# Substitutions in a nanobody designed against ribonuclease VapC

Target, ribonuclease VapC from Actinomycetes: MIILDTNVISELMRGGSAEITRWLASVRGDDLHTTVITRAEIGYGIARLPDGRRRDQLRGRARTVFAQIADRTLSLDVAAADRYGELVAARERSGRPISAPGAQIASIAFVHGATVATRNTADFADCGVDVVNPFAA

Starting nanobody: QVQLQESGGGLVQAGGSLRLSCAASGSTSKFLGMGWYRQAPGKQRELVAVIFLGIPNYADSVKGRFTISRDNAKNTVYLQMDSLRPEDTAVYYCNALSLGGSRSNYWGQGTQVTVSS

The predicted pose of the binder on its target:
Amino acid sequence: MIILDTNVISELMRGGSAEITRWLASVRGDDLHTTVITRAEIGYGIARLPDGRRRDQLRGRARTVFAQIADRTLSLDVAAADRYGELVAARERSGRPISAPGAQIASIAFVHGATVATRNTADFADCGVDVVNPFAA
Amino acid sequence: QVQLQESGGGLVQAGGSLRLSCAASGSTSKFLGMGWYRQAPGKQRELVAVIFLGIPNYADSVKGRFTISRDNAKNTVYLQMDSLRPEDTAVYYCNALSLGGSRSNYWGQGTQVTVSS
Repeated sequence: MIILDTNVISELMRGGSAEITRWLASVRGDDLHTTVITRAEIGYGIARLPDGRRRDQLRGRARTVFAQIADRTLSLDVAAADRYGELVAARERSGRPISAPGAQIASIAFVHGATVATRNTADFADCGVDVVNPFAA
Repeated sequence: QVQLQESGGGLVQAGGSLRLSCAASGSTSKFLGMGWYRQAPGKQRELVAVIFLGIPNYADSVKGRFTISRDNAKNTVYLQMDSLRPEDTAVYYCNALSLGGSRSNYWGQGTQVTVSS
């Protein structure tokens, strides 16, 4: 199970890169997941853009991506919510605070035993989850 | 079931041109991207070019020489290969990418491109 972080989904919406395309060719489609947290962040990022062709294109691309992964879009359930407090507190104690959306994604990944795919592997360090950077190829 | 069929390979002199085609059949509403990989003898398969959500990306070794295009109505991707070099000699494989279903990608059987000095 692999959870695509918000920055990975954002890159796909921009048409990807050679690196992310190679990485997608190396993984199973049914392993690929995202979260309602990422869906919310992408929706906000598009909604705040000015009216115009660029916003409309990004909205259409987001709909296409999310429609393909809808059955594998994970929620912040009670188990993930119970993990969240310990995760955030541990990162604060170590002087490496984590954002609320990042902590929610990490908590979902933890309770599913999932790997987080992200451009910024340091954002998920010491969250009790495996991390991969699809862009480092 | 999805099937990818390549055509357009062959033998050409250095500096020449070829146009590869790949037609997809079956469910194509699940493809976010289509493109081309190549494999030379004794080497690993490498990305050549891809169109993902309508945006082309190229390997550095082919930028400015190769052009990828896609006809969504025909579910066909094309690779125009110009200024061919002996180093471009390989089997070229069509690839289609999806986030849906049990497979993230689909492969054609390949077409041989040979560039002679």

The site on the target comprised helical residues, including L12, T21, L24, A25, R61 and Q68, and loop residues, including G15, D30, L32 and R72. All structures and outcomes here came from prediction, so effects on binding are presumably reasonable guesses, not measurements.

Both chains are numbered sequentially, without an antibody numbering scheme, and residues belong to the binder unless assigned to the target. Each variant was built on and compared with the baseline, the best design up to that point.

## Variant 1

The first substitutions were L99->E + N105->R, both in CDR3. The backbone of L99 hydrogen-bonded to target Q68 and R72, while N105 packed against target A25 and bonded to its backbone.

The variant underperformed in silico. E99 formed a salt bridge with target R72, and R105 added a bond to the target L24 backbone. However, the pose shifted, and positions 30, 32 and 99 lost their contacts with target Q68, which may have outweighed the new charge pair.

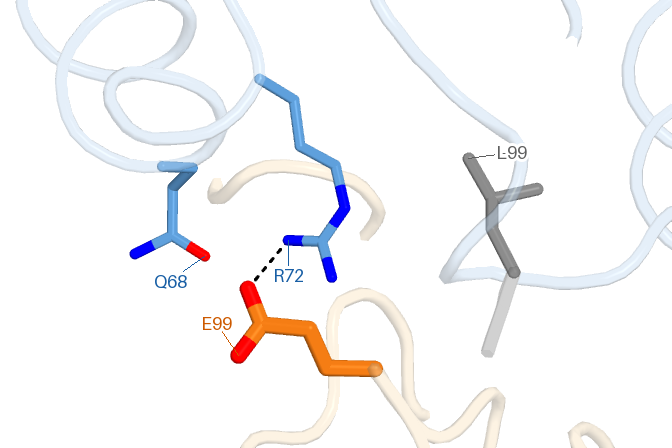
L99->E near target Q68 and R72, with the old side chain (gray) laid onto the pose of the new one (orange) and target residues in blue. Only one of the repeated predictions is pictured each time, with dashes for its possible hydrogen bonds; some don't hold up in repeat predictions, and the text doesn't count them.

## Variant 2

L32->P + L99->P + N105->Q altered the same two positions along with L32 in CDR1, which rested against target Q68.

This combination underperformed by a wide margin, and no reliable complex was predicted. Proline restricts the backbone and lacks an amide hydrogen, so it may have distorted either loop.

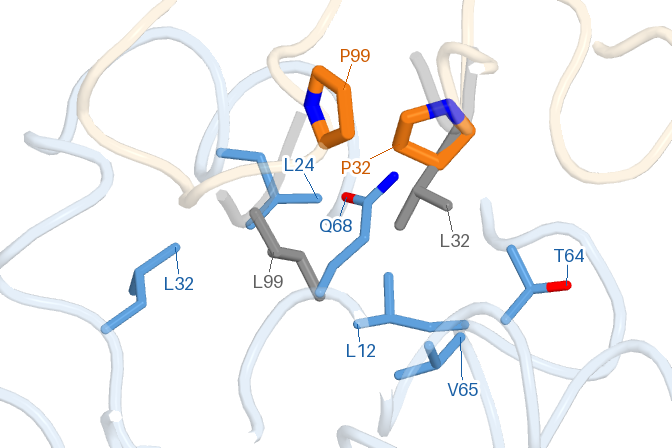
L32->P + L99->P laid onto the baseline pose, near target L32, V65 and Q68.

## Variant 3

Next came K30->S + L97->F + G100->S. The K30 backbone bonded to target Q68, L97 lay against target T21 and A25, and G100 only grazed target Q68 and R72.

The variant outperformed the baseline in silico and replaced it. S30 kept the backbone bond, S100 packed against target Q68, and F97 reached target L24 and L32, the latter now also met by L99. Better burial of these target leucines is a plausible explanation, although no substitution was tested alone.

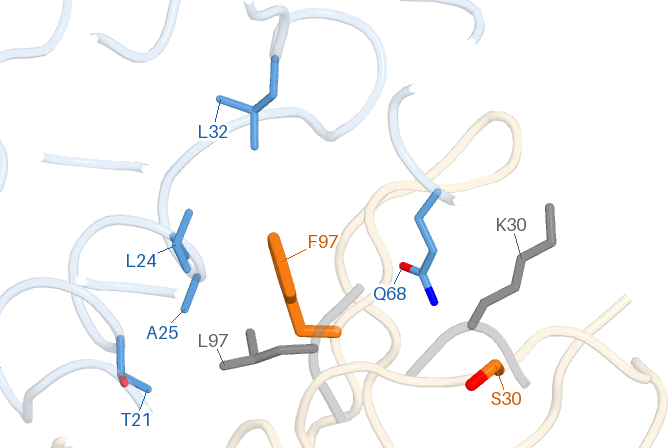
L97->F + K30->S with target T21, L24, A25, L32 and Q68.

## Variant 4

F52->Q + F97->I + L99->S changed three hydrophobic contacts. F52, in CDR2, covered target L12, G15 and L24; F97 met target L24 and L32; and L99 met target L32, Q68 and I69.

The design underperformed severely, leaving its placement uncertain. Removing two rings and a leucine probably left too little nonpolar surface to cover the target's hydrophobic patch.

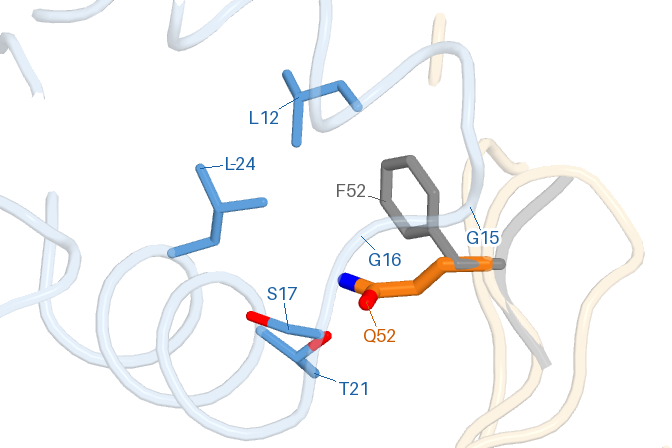
F52->Q laid onto the baseline pose, near target L12, G15 and L24.

## Variant 5

N57->F + S104->R + N105->K replaced three residues that bonded to the target backbone: N57 at G15, S104 at G29, and N105 at L24 and V27.

In silico, it fell far below the baseline and had no dependable pose. Phenylalanine cannot form side-chain hydrogen bonds, and the long basic residues may have fitted poorly where short polar ones had sat.

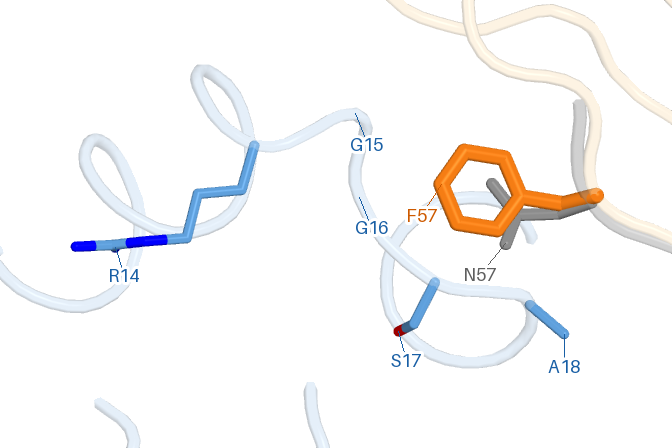
N57->F laid onto the baseline pose, beside target G15, G16 and S17.

## Variant 6

In S98->T + G101->S, the original S98 hydrogen-bonded to target Q68, while G101 lay at the fringe of target R72.

The pair outperformed the baseline and was carried forward. T98 kept the bond, S101 remained peripheral, and framework L47 lost contact with target T21. These contacts did not explain the gain; a less flexible CDR3 is one possibility.

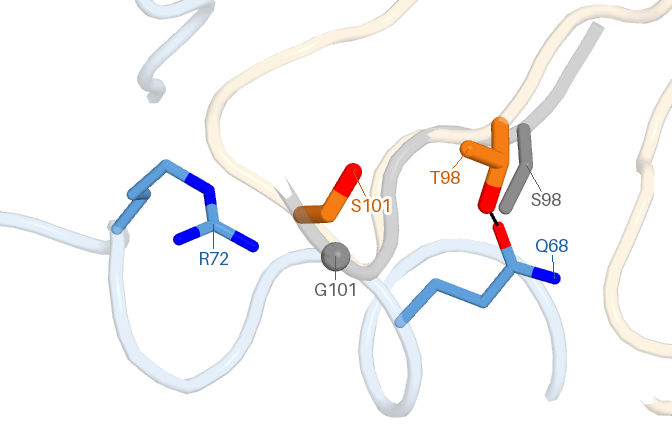
S98->T + G101->S near target Q68 and R72.

## Variant 7

F52->V + R103->E combined a smaller residue over target L12, G15 and L24 with a charge reversal at R103, which had no persistent target contact.

The result underperformed greatly, with no trustworthy pose. Valine was probably too short to span the patch, but this variant could not exclude an effect of E103.

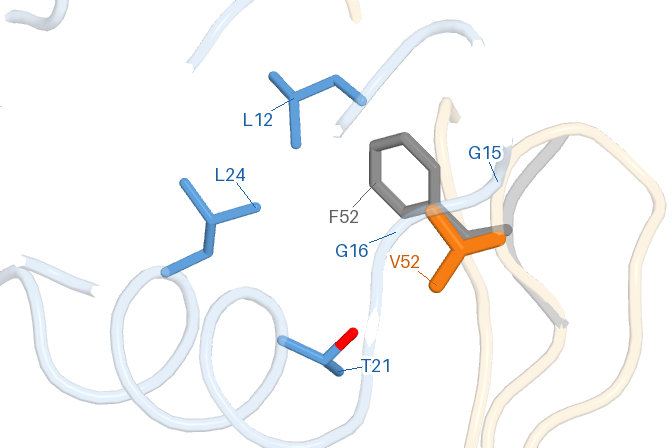
F52->V laid onto the baseline pose, facing target L12, G15 and L24.

## Variant 8

F52->V + R103->E + S104->G repeated that pair and removed the side chain of S104, which by then only brushed target L32.

It too underperformed heavily in silico, and the complex remained uncertain. Any freedom added by glycine apparently could not offset the other substitutions.

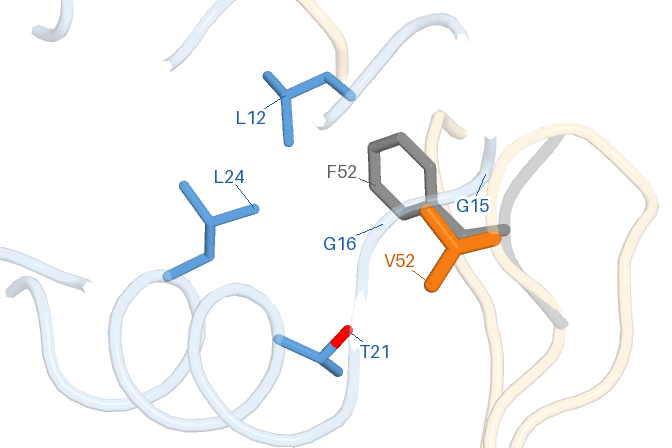
F52->V from this variant on the baseline pose, with target L12, T21 and L24.

## Variant 9

T28->I + R103->E + S104->G paired the same CDR3 substitutions with one at T28, a CDR1 residue without lasting target contact.

This design outperformed the baseline and took its place. E103 made a backbone-to-backbone bond with target G29, S30 gained a second bond to target Q68, and L47 regained target T21. I28 still had no steady contact. CDR3 may have settled better against the target loop, and the tolerance of E103 and G104 here implicated V52 in the two preceding outcomes.

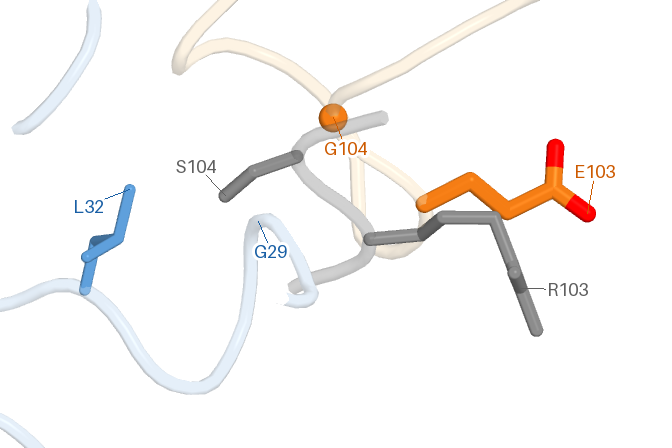
R103->E + S104->G near target G29 and L32.

## Variant 10

N57->R + L99->F enlarged two interface residues. N57 bonded to the target G15 backbone and touched target S17, while L99 packed against target L32, Q68 and I69.

The variant matched the baseline in silico and was not adopted. R57 bonded to the backbone of target R14 and G16. F99 additionally reached target L4, L12 and V65, while S100 lost target Q68. There appeared to be room for a ring at 99, but the pair brought no net advantage.

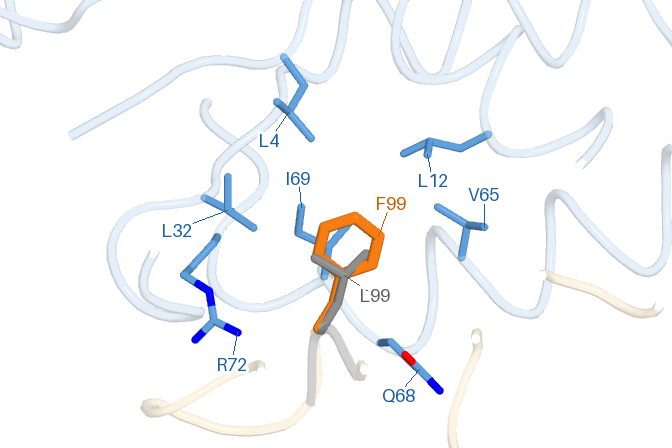
L99->F among target L4, L12, L32, V65, Q68 and I69.

## Variant 11

S30->K + F52->S + F97->L restored two starting residues and shortened F52. S30 had bonded twice to target Q68, and the two rings had together covered target L12, G15, L24 and L32.

The design underperformed sharply. K30 kept only the backbone bond, S52 touched only target G15, and L97 only target L24. L99 also lost target L32. Uncovering the hydrophobic patch was the likely cost.

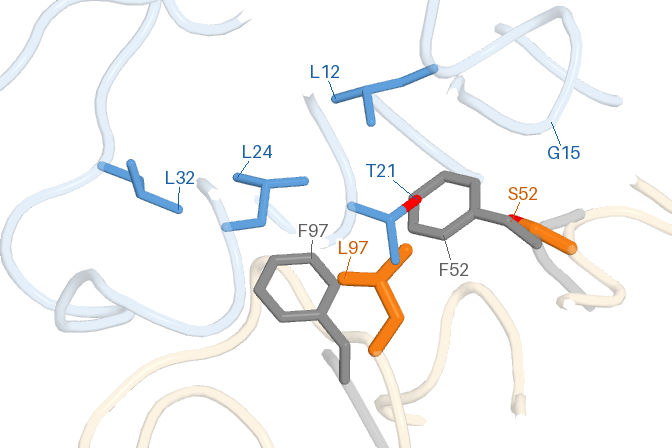
F52->S + F97->L with target L12, G15, L24 and L32.

## Variant 12

L53->E + S100->H + S102->H involved residues that packed against target R61, Q68 and D30, respectively. S102 also made backbone bonds with target G29 and D30.

The variant underperformed by a large amount. E53 touched target R61 without forming a salt bridge, and H100 stayed against target Q68. H102 lost the backbone bonds, and F52 lost target L24. The bulkier CDR3 may have been pushed off the target loop.

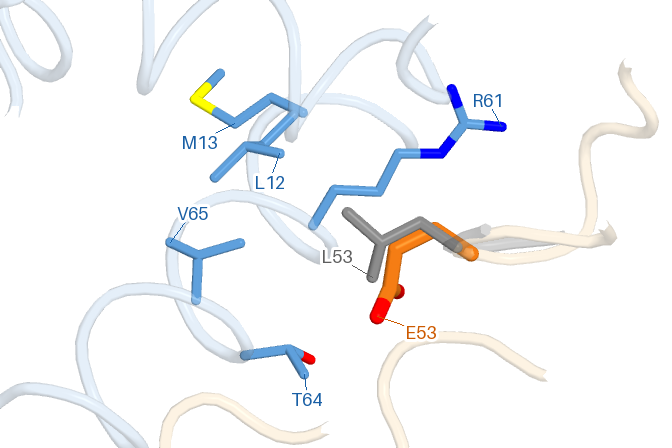
L53->E near target L12, M13 and R61.

## Variant 13

L53->W + N105->Y introduced aromatic residues. L53 had contacted target R61, and N105 had bonded to the backbone of target L24 and V27.

It underperformed in silico. W53 added packing against target M13 and T64 and a bond to the target L12 backbone, while Y105 bonded to the target T21 backbone instead. F52, however, lost target L12 and L24, suggesting that extra bulk displaced more valuable contacts.

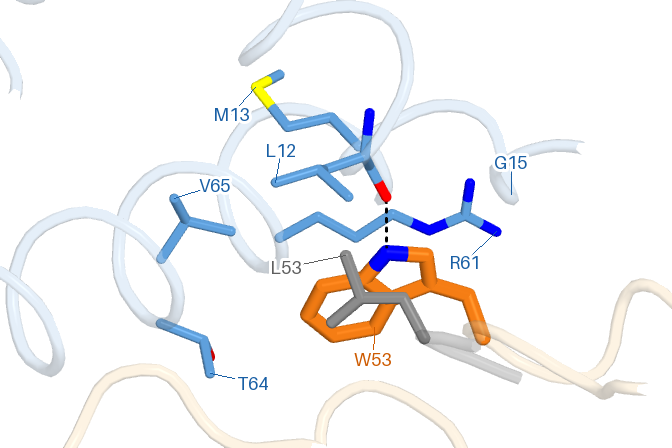
L53->W with target L12, M13, R61 and T64.

## Variant 14

In L32->H + F52->L + S100->Y, the original L32 and S100 both touched target Q68, and F52 covered target L12, G15 and L24.

The set underperformed drastically and gave no credible pose. Leucine may have been an inadequate substitute for the flat ring, though crowding around target Q68 could also have contributed.

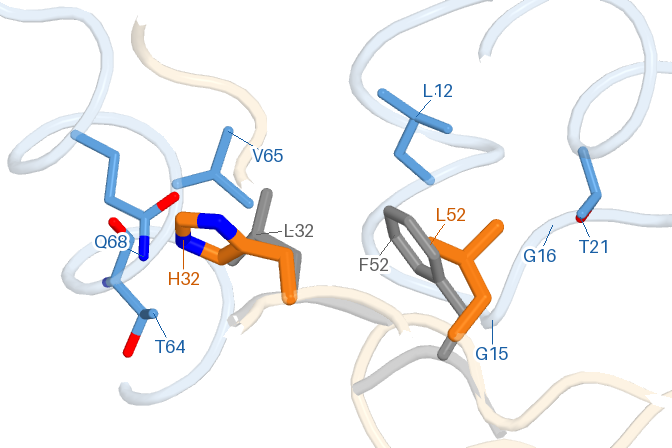
F52->L + L32->H laid onto the baseline pose, near target L12, G15 and Q68.

## Variant 15

L53->S + S102->T changed the contact with target R61 and the residue whose backbone paired with target G29 and D30.

Performance in silico was about level, so the baseline stayed. T102 preserved the backbone bonds, and S53 traded its packing for a bond to the target L12 backbone. Leucine therefore seemed dispensable at 53.

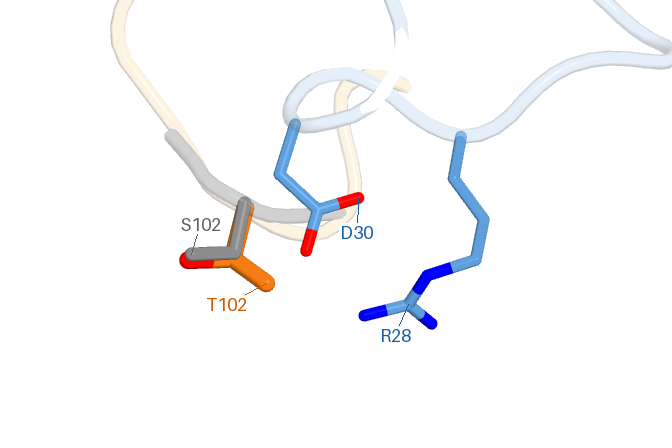
S102->T beside target R28 and D30.

## Variant 16

I55->Y + S102->T + G104->Q combined T102 with substitutions at I55, which packed against target R14, G15 and R61, and G104, which skimmed target G29.

The variant underperformed steeply, with no well-defined complex. Since T102 had been tolerated before, added bulk at 55 or 104 was the likelier cause.

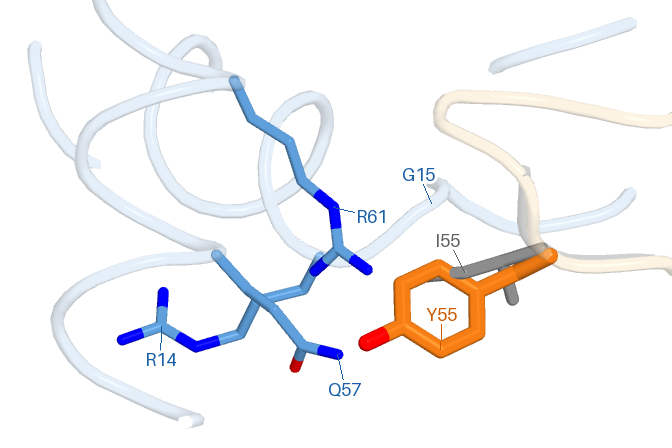
I55->Y laid onto the baseline pose, near target R14, G15 and R61.

## What the predictions favored

Variant 9 was the best design, with a confidently predicted interface, and it far outperformed the start in silico. It carried T28->I + K30->S + L97->F + S98->T + G100->S + G101->S + R103->E + S104->G.

Final nanobody: QVQLQESGGGLVQAGGSLRLSCAASGSISSFLGMGWYRQAPGKQRELVAVIFLGIPNYADSVKGRFTISRDNAKNTVYLQMDSLRPEDTAVYYCNAFTLSSSEGNYWGQGTQVTVSS

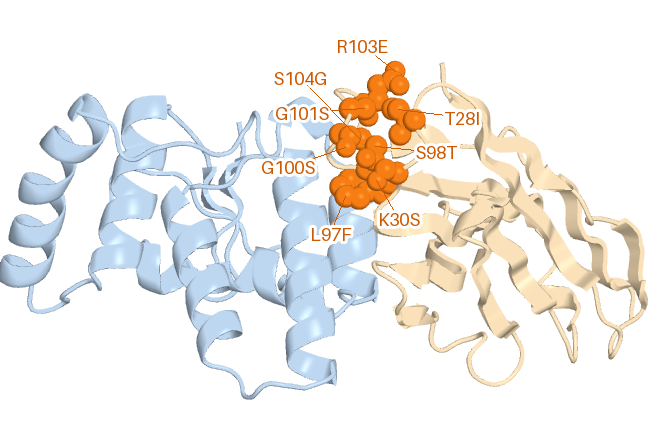
The final complex, with the target in pale blue, the binder in pale orange and substituted side chains as orange spheres.

The predictions favored a hydrophobic core over target L12, L24, L32 and I69, formed by phenylalanines at 52 and 97 and leucine or phenylalanine at 99. The case for F52 was strongest: every variant that replaced it underperformed greatly, although each carried other substitutions.

Around that core, they favored modestly sized residues. S30, L32, T98 and S100 gathered at target Q68, and I55 and N57 met the target near G15. Serine or threonine at 102, together with E103, paired backbones with the target's G29–D30 stretch, while N105 bonded to the backbone of target L24 and V27.

Combinations that shrank the core, put prolines at 32 and 99, replaced N105 or added bulk at 55, 100 or 104 were disfavored. Neither a new salt bridge nor wider packing improved predicted binding when established contacts were lost along the way.